# Fitting a minibinder to an acetyltransferase surface

A surface that mixes charged and nonpolar groups poses a chemical problem: a binder must cover the greasy patches while giving a partner to any polar group it takes out of water. Here that surface belonged to L-2,4-diaminobutyric acid acetyltransferase from Chromobacterium, and the binder was an 83-residue miniprotein.

Target sequence: MDKQLILRAPAVEDGPRLFDLIRHSPPLELNSPYAYLLIADHFADTTVVAERQGRLVACLTSYFRPGQADTLFIWQVAVAPGERGQGLAKKMLDALIRRHAPLWLETTISPSNRASQRMFRSWAEHRHYPLHHAAGYPAALFGQQPHEEEVLYRFGPLTSQETTA

Starting binder: MSEEEKERLREKFLEELYEEMFEEIKRGEFVKEVTPSGRVIDTKEDALKWLLDEIEELLKRPGLSEKKREIFEEMKKEVKELL

Predicted complex (target, then binder):
Amino acid sequence: MDKQLILRAPAVEDGPRLFDLIRHSPPLELNSPYAYLLIADHFADTTVVAERQGRLVACLTSYFRPGQADTLFIWQVAVAPGERGQGLAKKMLDALIRRHAPLWLETTISPSNRASQRMFRSWAEHRHYPLHHAAGYPAALFGQQPHEEEVLYRFGPLTSQETTA
Amino acid sequence: MSEEEKERLREKFLEELYEEMFEEIKRGEFVKEVTPSGRVIDTKEDALKWLLDEIEELLKRPGLSEKKREIFEEMKKEVKELL
């Protein structure tokens, strides 16, 4: 019985499985099936998936911000409920920063998404990376859709900081 | 930030990252990974060889500072001792 977890880059054939994973991962927004084909194909280099026995159980999608080649932006992080509590999100994040050595890492997180806040904060605290909050996307930018603001979390430089207050 | 300052920060990042990776490998706390190039990292030996290759590639960088070069040469020796 092989229960081994494997981290890897996606292939375009993973698109439907990425769609299904995100569909079952509230509060994440579900993009179109077409978007996940593009993510698995065009953004494969900045995407990590975790697989167990042929099933995708986690993913981390990201991209380098246009005009900021040293900043990696984390788009979606999802871990299936049965796989939580094993540090898988942090392991995917570490695999990604190992691959690219970005100077800065950013993401946006809604204030109500306490799990995401805790995961990123814990990851940065373990590594002593500085964290700054900034304006991200105020609720008004979502137009007619009810949507909480997205607060920008900026980590970096990705080096251990000596004694910061 | 100048390109030189950026490289110094990347060198510090890689030093810290590789030290942590080495400790995790020694404790058996790594997850099987298939790299984008198709390299399979499954056993402790696979992980040590992968880390060694990463350090050796870093040591080939012409702009690597002398201080960091000494640190990575020492880490390379320590990794080799476990292979």
């Amino acid at each position: 019985m092989d229960k081994q977890l494997i981290l890897r880059a996606p292939a375009v054939e993973d698109g439907p499985r990425l769609f299904d994973l995100i569909r079952h991962s509230p509060p994440l927004e579900l993009n179109s099936p077409y978007a996940y084909l593009l993510i698995a194909d065009h953004f494969a280099d900045t995407t990590v998936v975790a697989e167990r026995q042929g099933r995708l159980v986690a993913c981390l999608t990201s991209y380098f911000r246009p005009g900021q080649a040293d900043t990696l932006f984390i788009w979606q992080v999802a871990v299936a409920p049965g796989e939580r509590g094993q540090g898988l999100a942090k392991k995917m994040l570490d695999a990604l920063i190992r691959r690219h050595a970005p100077l800065w890492l950013e993401t946006t997180i809604s204030p109500s998404n306490r799990a995401s806040q805790r995961m990123f904060r814990s990851w940065a605290e373990h590594r002593h990376y500085p964290l700054h909050h900034a304006a991200g996307y105020p609720a008004a930018l979502f137009g007619q859709q009810p949507h909480e603001e997205e607060v920008l979390y900026r980590f970096g430089p990705l080096t251990s900081q000596e004694t910061t207050a | 930030m100048s390109e030189e300052e950026k490289e110094r920060l990347r060198e510090k990042f890689l030093e810290e990252l590789y030290e942590e990776m080495f400790e995790e490998i020694k404790r058996g706390e790594f997850v099987k990974e298939v790299t984008p190039s198709g390299r399979v990292i499954d056993t402790k030996e696979d992980a040590l060889k992968w880390l060694l290759d990463e350090i050796e590639e870093l040591l080939k960088r012409p702009g690597l500072s002398e201080k960091k070069r000494e640190i990575f040469e020492e880490m390379k020796k320590e990794v080799k001792e476990l292979l």

The binder's first helix lay along the target's I97–L103 and P157–S160 stretches, while binder residues 31–34 ran beside the target strand containing L7. Each mutant carried one or more swaps in the binder and was compared with the running best, initially the starting design. Nothing was measured at the bench: structures and effects on binding alike came from a model.

## E29I

E29, in a binder loop, had no lasting contact with the target. Predicted binding under E29I was preserved. The isoleucine only grazed the target's K91, probably too lightly to matter, and the swap was not kept.

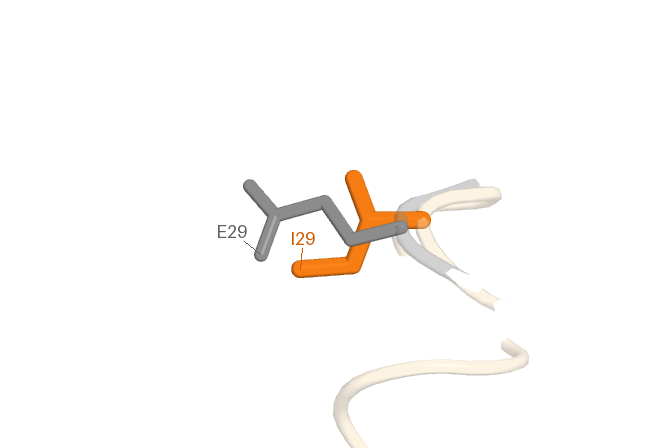
E29I, with no target residue near enough to draw; in the close-ups, old side chains are gray, new ones orange and target residues blue. The close-ups each come from a single predicted structure, whose polar contacts are dashed; some don't hold up in repeat predictions, and the text doesn't count them.

## Y18K

Y18, in the first helix, also lacked a steady partner on the target. Given Y18K, the mutant was expected to surpass the running best in binding, and the swap was carried forward.

The lysine just brushed the target's R98. Elsewhere, binder F13 gained contact with the target's P102 and T159, and binder E16 gained a hydrogen bond to target S160, while binder V31 left target L5. Lysine and arginine are both positive, so direct attraction is an unlikely cause; the helix may instead have settled into a better position.

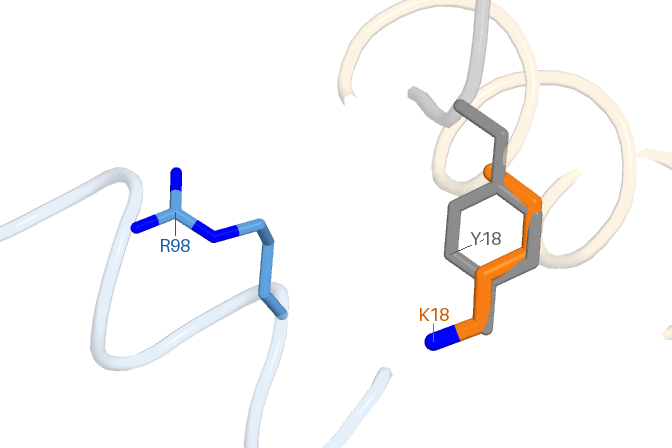
Y18K beside the target's R98.

## K49E

K49, in the second helix, did not engage the target. The modelled interface after K49E was plausibly as stable as before. The glutamate found no partner either, suggesting that charge mattered little here, and the swap was dropped.

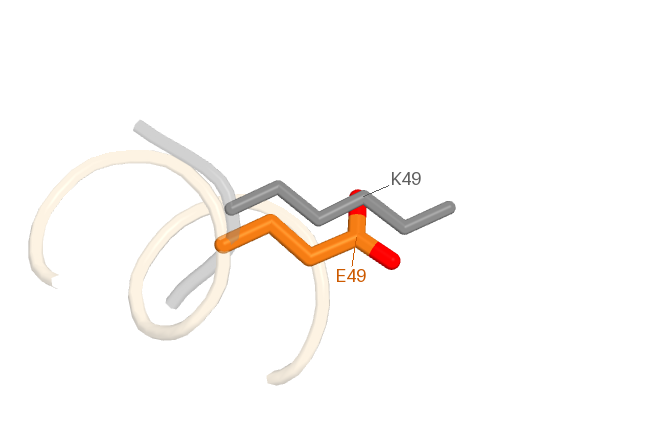
K49E, with no target residue close enough to show.

## K6A+E20I

In the first helix, K6 formed a salt bridge with the target's D70 and leaned on its L103, while E20 lightly touched its R127. The K6A+E20I mutant, set against the running best, was predicted to be an equivalent binder.

The salt bridge disappeared, leaving A6 and I20 in faint contact with the target's L103 and R127, respectively. Exposed ion pairs often contribute little because water competes for both charges, which may explain the tolerance. Neither swap was kept.

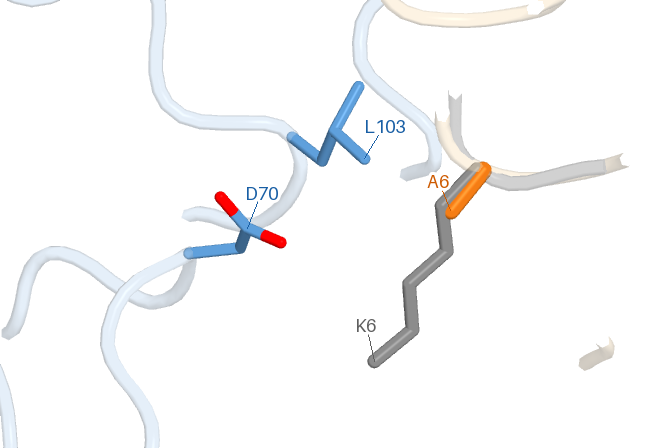
K6A with the target's D70 and L103.

## L14V

L14, in the first helix, rested against the target's A101. Computed binding under L14V was essentially unchanged. The shorter valine scarcely reached that alanine, while binder L9 picked up the target's L103 and T159. A smaller nonpolar side chain apparently sufficed, but the running best retained leucine.

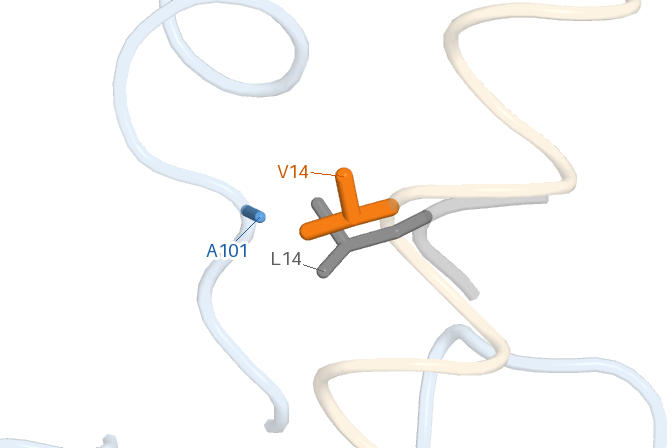
L14V next to the target's A101.

## F13L

F13 sat midway along the first helix, contacting the target's I97, A101, P102, Y129, L158 and T159. Given F13L, the mutant was expected to bind better than the running best, which it replaced.

Leucine touched a smaller patch, the target's A101, L103 and L158, and binder E33 gained a salt bridge to target R99. A flexible aliphatic side chain may have fitted this largely nonpolar spot more comfortably than a rigid ring. Touching more residues need not mean fitting them better.

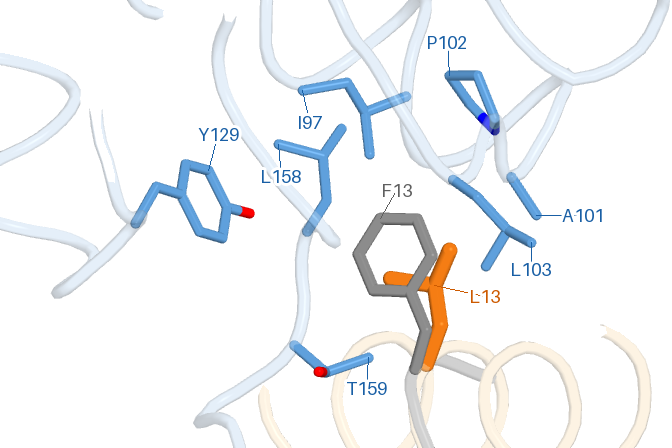
F13L among the target's I97, A101, P102, L103, Y129, L158 and T159.

## K12R+E16P

K12 and E16, one helical turn apart, both lay against the target's T159 and hydrogen-bonded to the backbone of its S160. E16 also rested on that serine and made a further hydrogen bond to it. The modelled interface after K12R+E16P was plausibly less stable, and the pair was discarded.

R12 still met the target's T159, but P16 hardly reached S160, and the hydrogen bonds from both positions were gone. Binder I97 contacts aside, the helix also loosened nearby, with binder L17 leaving target A101. Proline lacks the amide hydrogen that a helix needs, making it a reasonable suspect, though the two swaps were not separated.

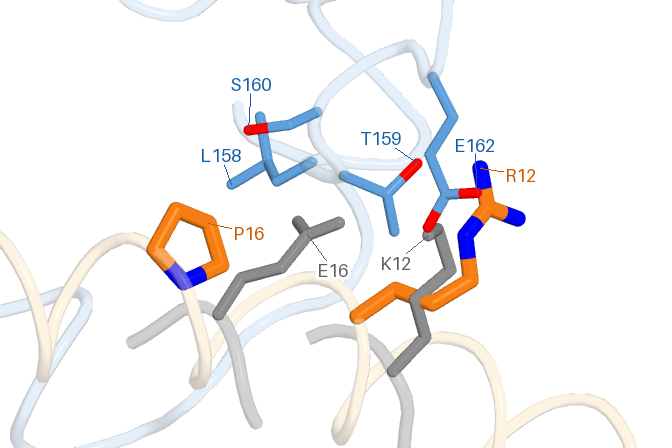
K12R+E16P beside the target's L158, T159, S160 and E162.

## E11Q+L17I

In the first helix, E11 made no persistent target contact, whereas L17 lay against the target's I97 and A101. The E11Q+L17I mutant was predicted to be a stronger binder than the running best, and both swaps were carried forward.

Q11 remained without a partner. I17 kept both of leucine's contacts and added the target's R98, while binder L14 came to rest on target A101. Isoleucine branches nearer the backbone and may have matched this surface better, but removing the charge at position 11 could also have contributed.

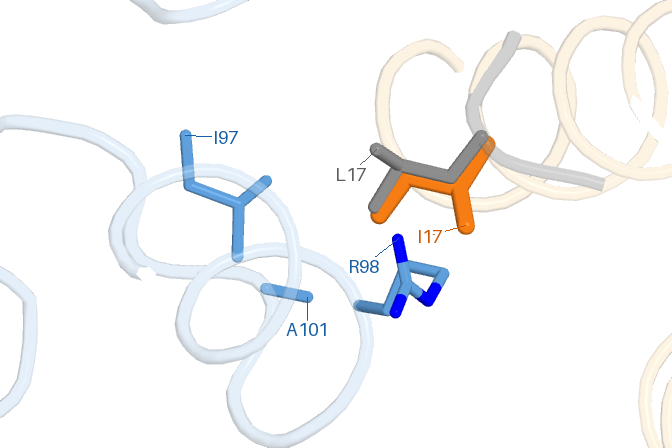
L17I against the target's I97, R98 and A101.

## K12N+E20I

K12 held the target's T159 and S160 backbone, and E20 now formed a salt bridge with its R127. Predicted binding under K12N+E20I was preserved.

N12 lay against the target's Q161, and I20 traded the salt bridge for simple packing against R127. Binder E15 and E16 made new hydrogen bonds to the target's Q161, and E16 another to T159. These may have offset the losses. The running best stayed as it was.

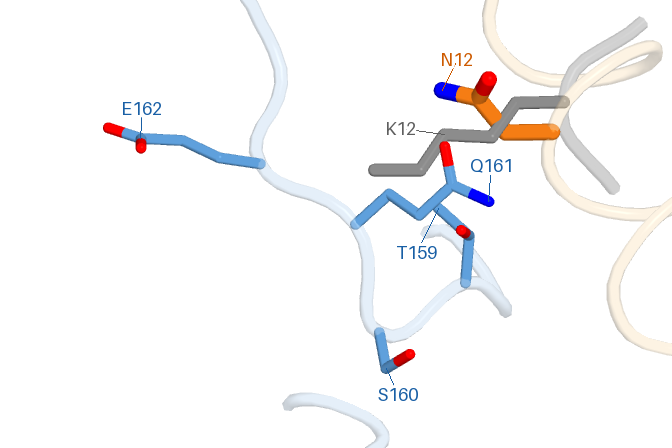
K12N near the target's T159, S160, Q161 and E162.

## L9A+P36N

L9, in the first helix, sat against the target's P157, and P36, in a loop, against its R99. Given L9A+P36N, the mutant was expected to equal the running best in binding.

A9 only skimmed the target's L103 and T159. N36 hydrogen-bonded to its D45 and R99, and the backbone of binder V34 also bonded to R99. However, binder L14 lost target A101, and binder E16 lost a hydrogen bond to target S160. Gains and losses seemingly balanced, and the pair was not adopted.

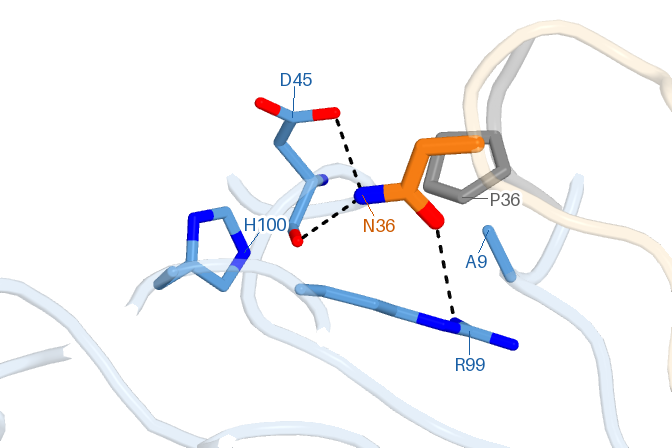
P36N with the target's A9, D45, R99 and H100.

## K12L+E16I

K12 and E16 still provided hydrogen bonds to the target's S160 and packing against its T159. The modelled interface after K12L+E16I was plausibly far less stable, and both swaps were rejected.

Neither new residue held on to the target. Farther along the helix, binder R10 lost its salt bridge to target D70, and binder K6 left target W104. Hydrocarbon side chains cannot form hydrogen bonds, so replacing both polar residues may have released the target's loop and unseated the helix.

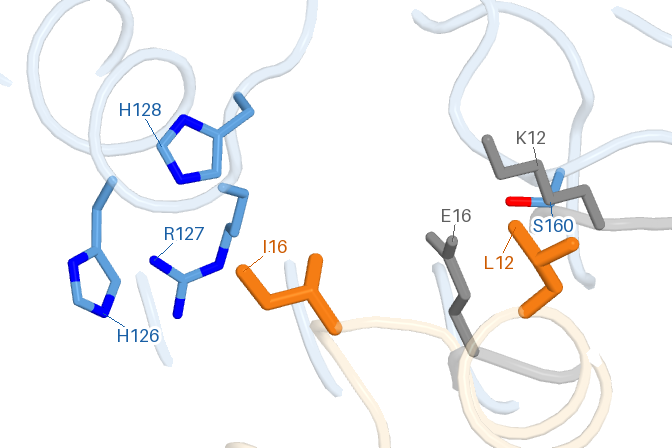
K12L+E16I, with the old binder laid onto the new pose, near the target's H126, R127, H128 and S160.

## K12L+K32W

K12 contacted the target's T159 and S160. K32, in the loop before the binder's strand, lay against the target's Q4 and shared a backbone hydrogen bond with its L7. The K12L+K32W mutant was predicted to be a much weaker binder than the running best and was discarded.

The model could not place this mutant on the target with confidence, so no new contacts could be trusted. Tryptophan's bulk might have disturbed the backbone pairing, but leucine at position 12 could also have been responsible.

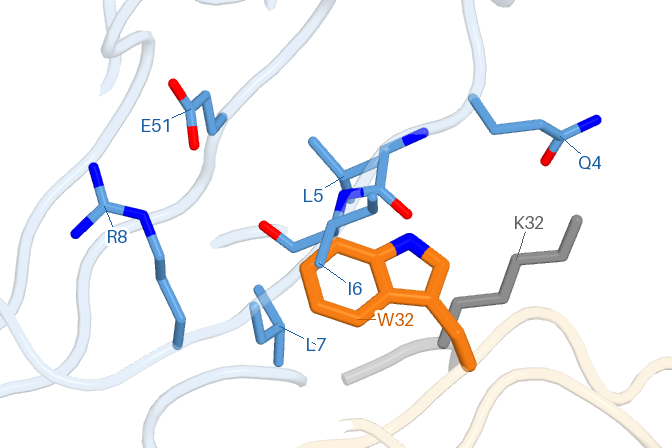
K32W, with the mutant laid onto the earlier design's pose, beside the target's Q4, L5, I6, L7, R8 and E51.

## K12A

This swap altered only K12, the partner of the target's T159 and S160 backbone. Computed binding under K12A held steady, and the running best was unchanged.

A12 touched the target's Q161, and binder E5 gained packing and hydrogen bonds with target T164. The lysine thus appeared dispensable, so its loss alone is unlikely to explain the K12L mutants. Leucine itself, or the accompanying swaps, probably mattered more.

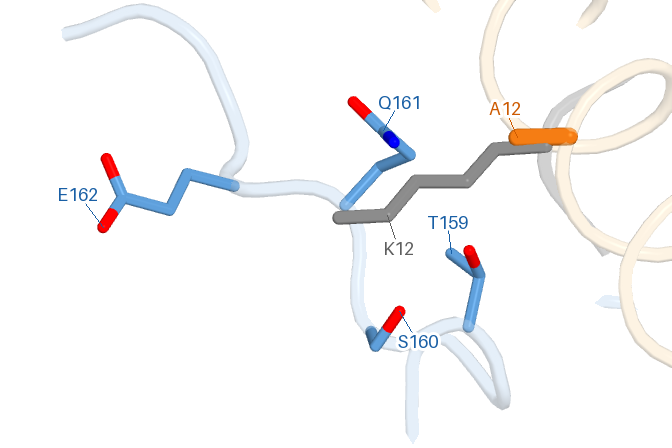
K12A by the target's T159, S160, Q161 and E162.

## L14S

L14 again rested on the target's A101. Given L14S, the mutant was expected to fall short of the running best in binding, and it was set aside.

Serine made no lasting target contact. Since valine had been tolerated in an earlier design, this position seemed to need nonpolar character more than leucine's exact shape, perhaps to support the binder's own packing as well.

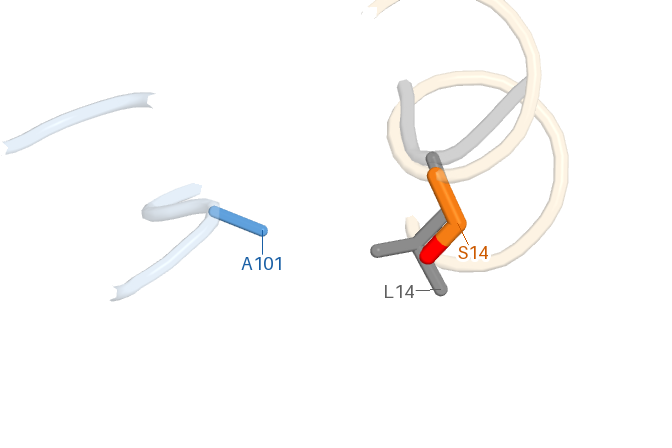
L14S opposite the target's A101.

## V31L

V31, in the loop before the strand, nestled against the target's L7 and K91. The modelled interface after V31L was plausibly as stable as before.

Leucine kept both contacts and reached the target's M1. The backbone of binder E29 bonded to target K91, and binder K32 met target I6. The site apparently had room for a larger aliphatic residue without rewarding it, so valine stayed.

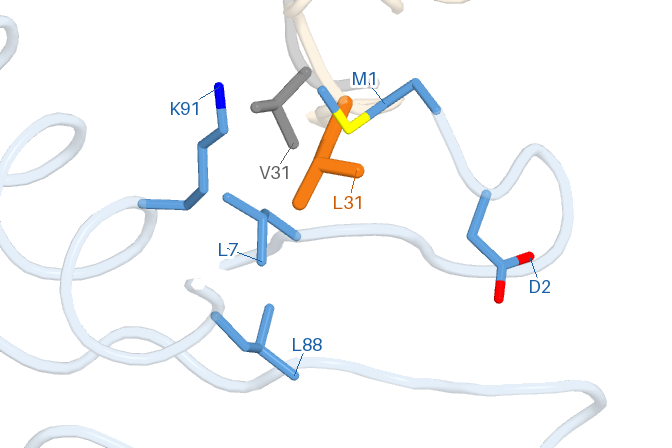
V31L among the target's M1, D2, L7, L88 and K91.

## V31I+K32W

V31 contacted the target's L7 and K91, while K32 touched its Q4 and paired with the backbone of L7. The V31I+K32W mutant was predicted to be a far weaker binder than the running best and was rejected.

The binder shifted, bringing I31 to the target's R84 and W32 to its A115 and R118. The backbone bond from position 32 was lost, as was the salt bridge from binder R10 to target D70. Tryptophan was the likelier cause, since both mutants containing it fared badly and position 31 had accepted leucine, but it was never tested alone.

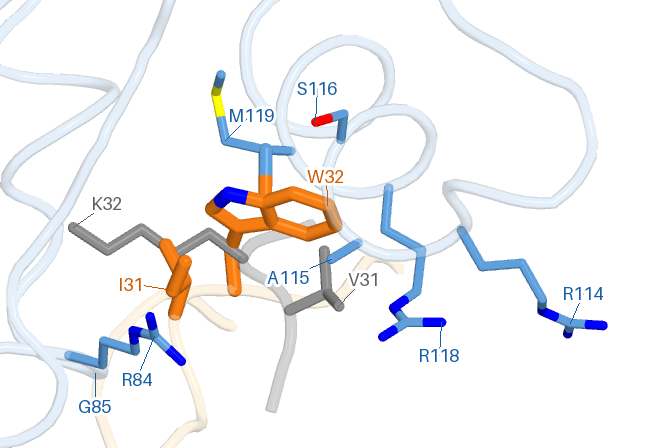
V31I+K32W, with the old binder laid onto the new pose, near the target's R84, G85, R114, A115, S116, R118 and M119.

## What this target wants

The best design combined Y18K, F13L and E11Q+L17I. It was predicted to bind far better than the start, with a confidently modelled interface.

Final binder: MSEEEKERLRQKLLEEIKEEMFEEIKRGEFVKEVTPSGRVIDTKEDALKWLLDEIEELLKRPGLSEKKREIFEEMKKEVKELL

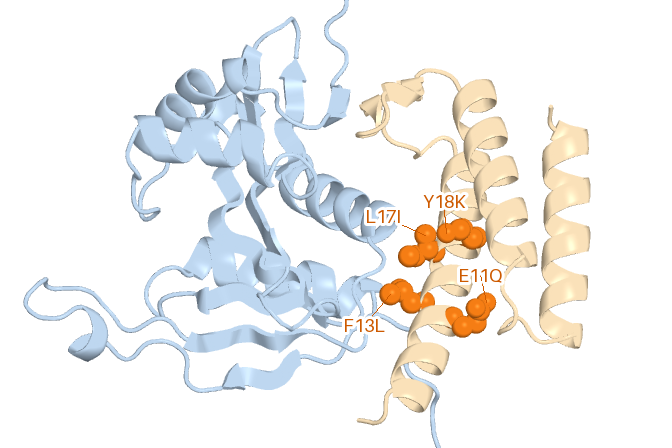
The final complex, with the target pale blue, the binder pale orange and side chains that differ from the start as orange spheres.

The predictions favored aliphatic side chains at binder positions 13, 14 and 17, covering the target's I97, R98, A101 and L158, and lysine over tyrosine at 18. Polar contacts flanked this patch: binder R10 with target D70, binder E16 with target S160, and binder E33 with target R98 and R99, although R10 and E33 were never varied. Binder K32 and V34 paired with the backbone of target L7, beside a valine or leucine at binder position 31.

Binder positions 6, 9, 20, 29, 36 and 49 tolerated the swaps tried, and position 12 accepted alanine or asparagine. The predictions argued against serine at 14 and, on evidence from paired swaps only, against leucine at 12, proline or isoleucine at 16, and tryptophan at 32.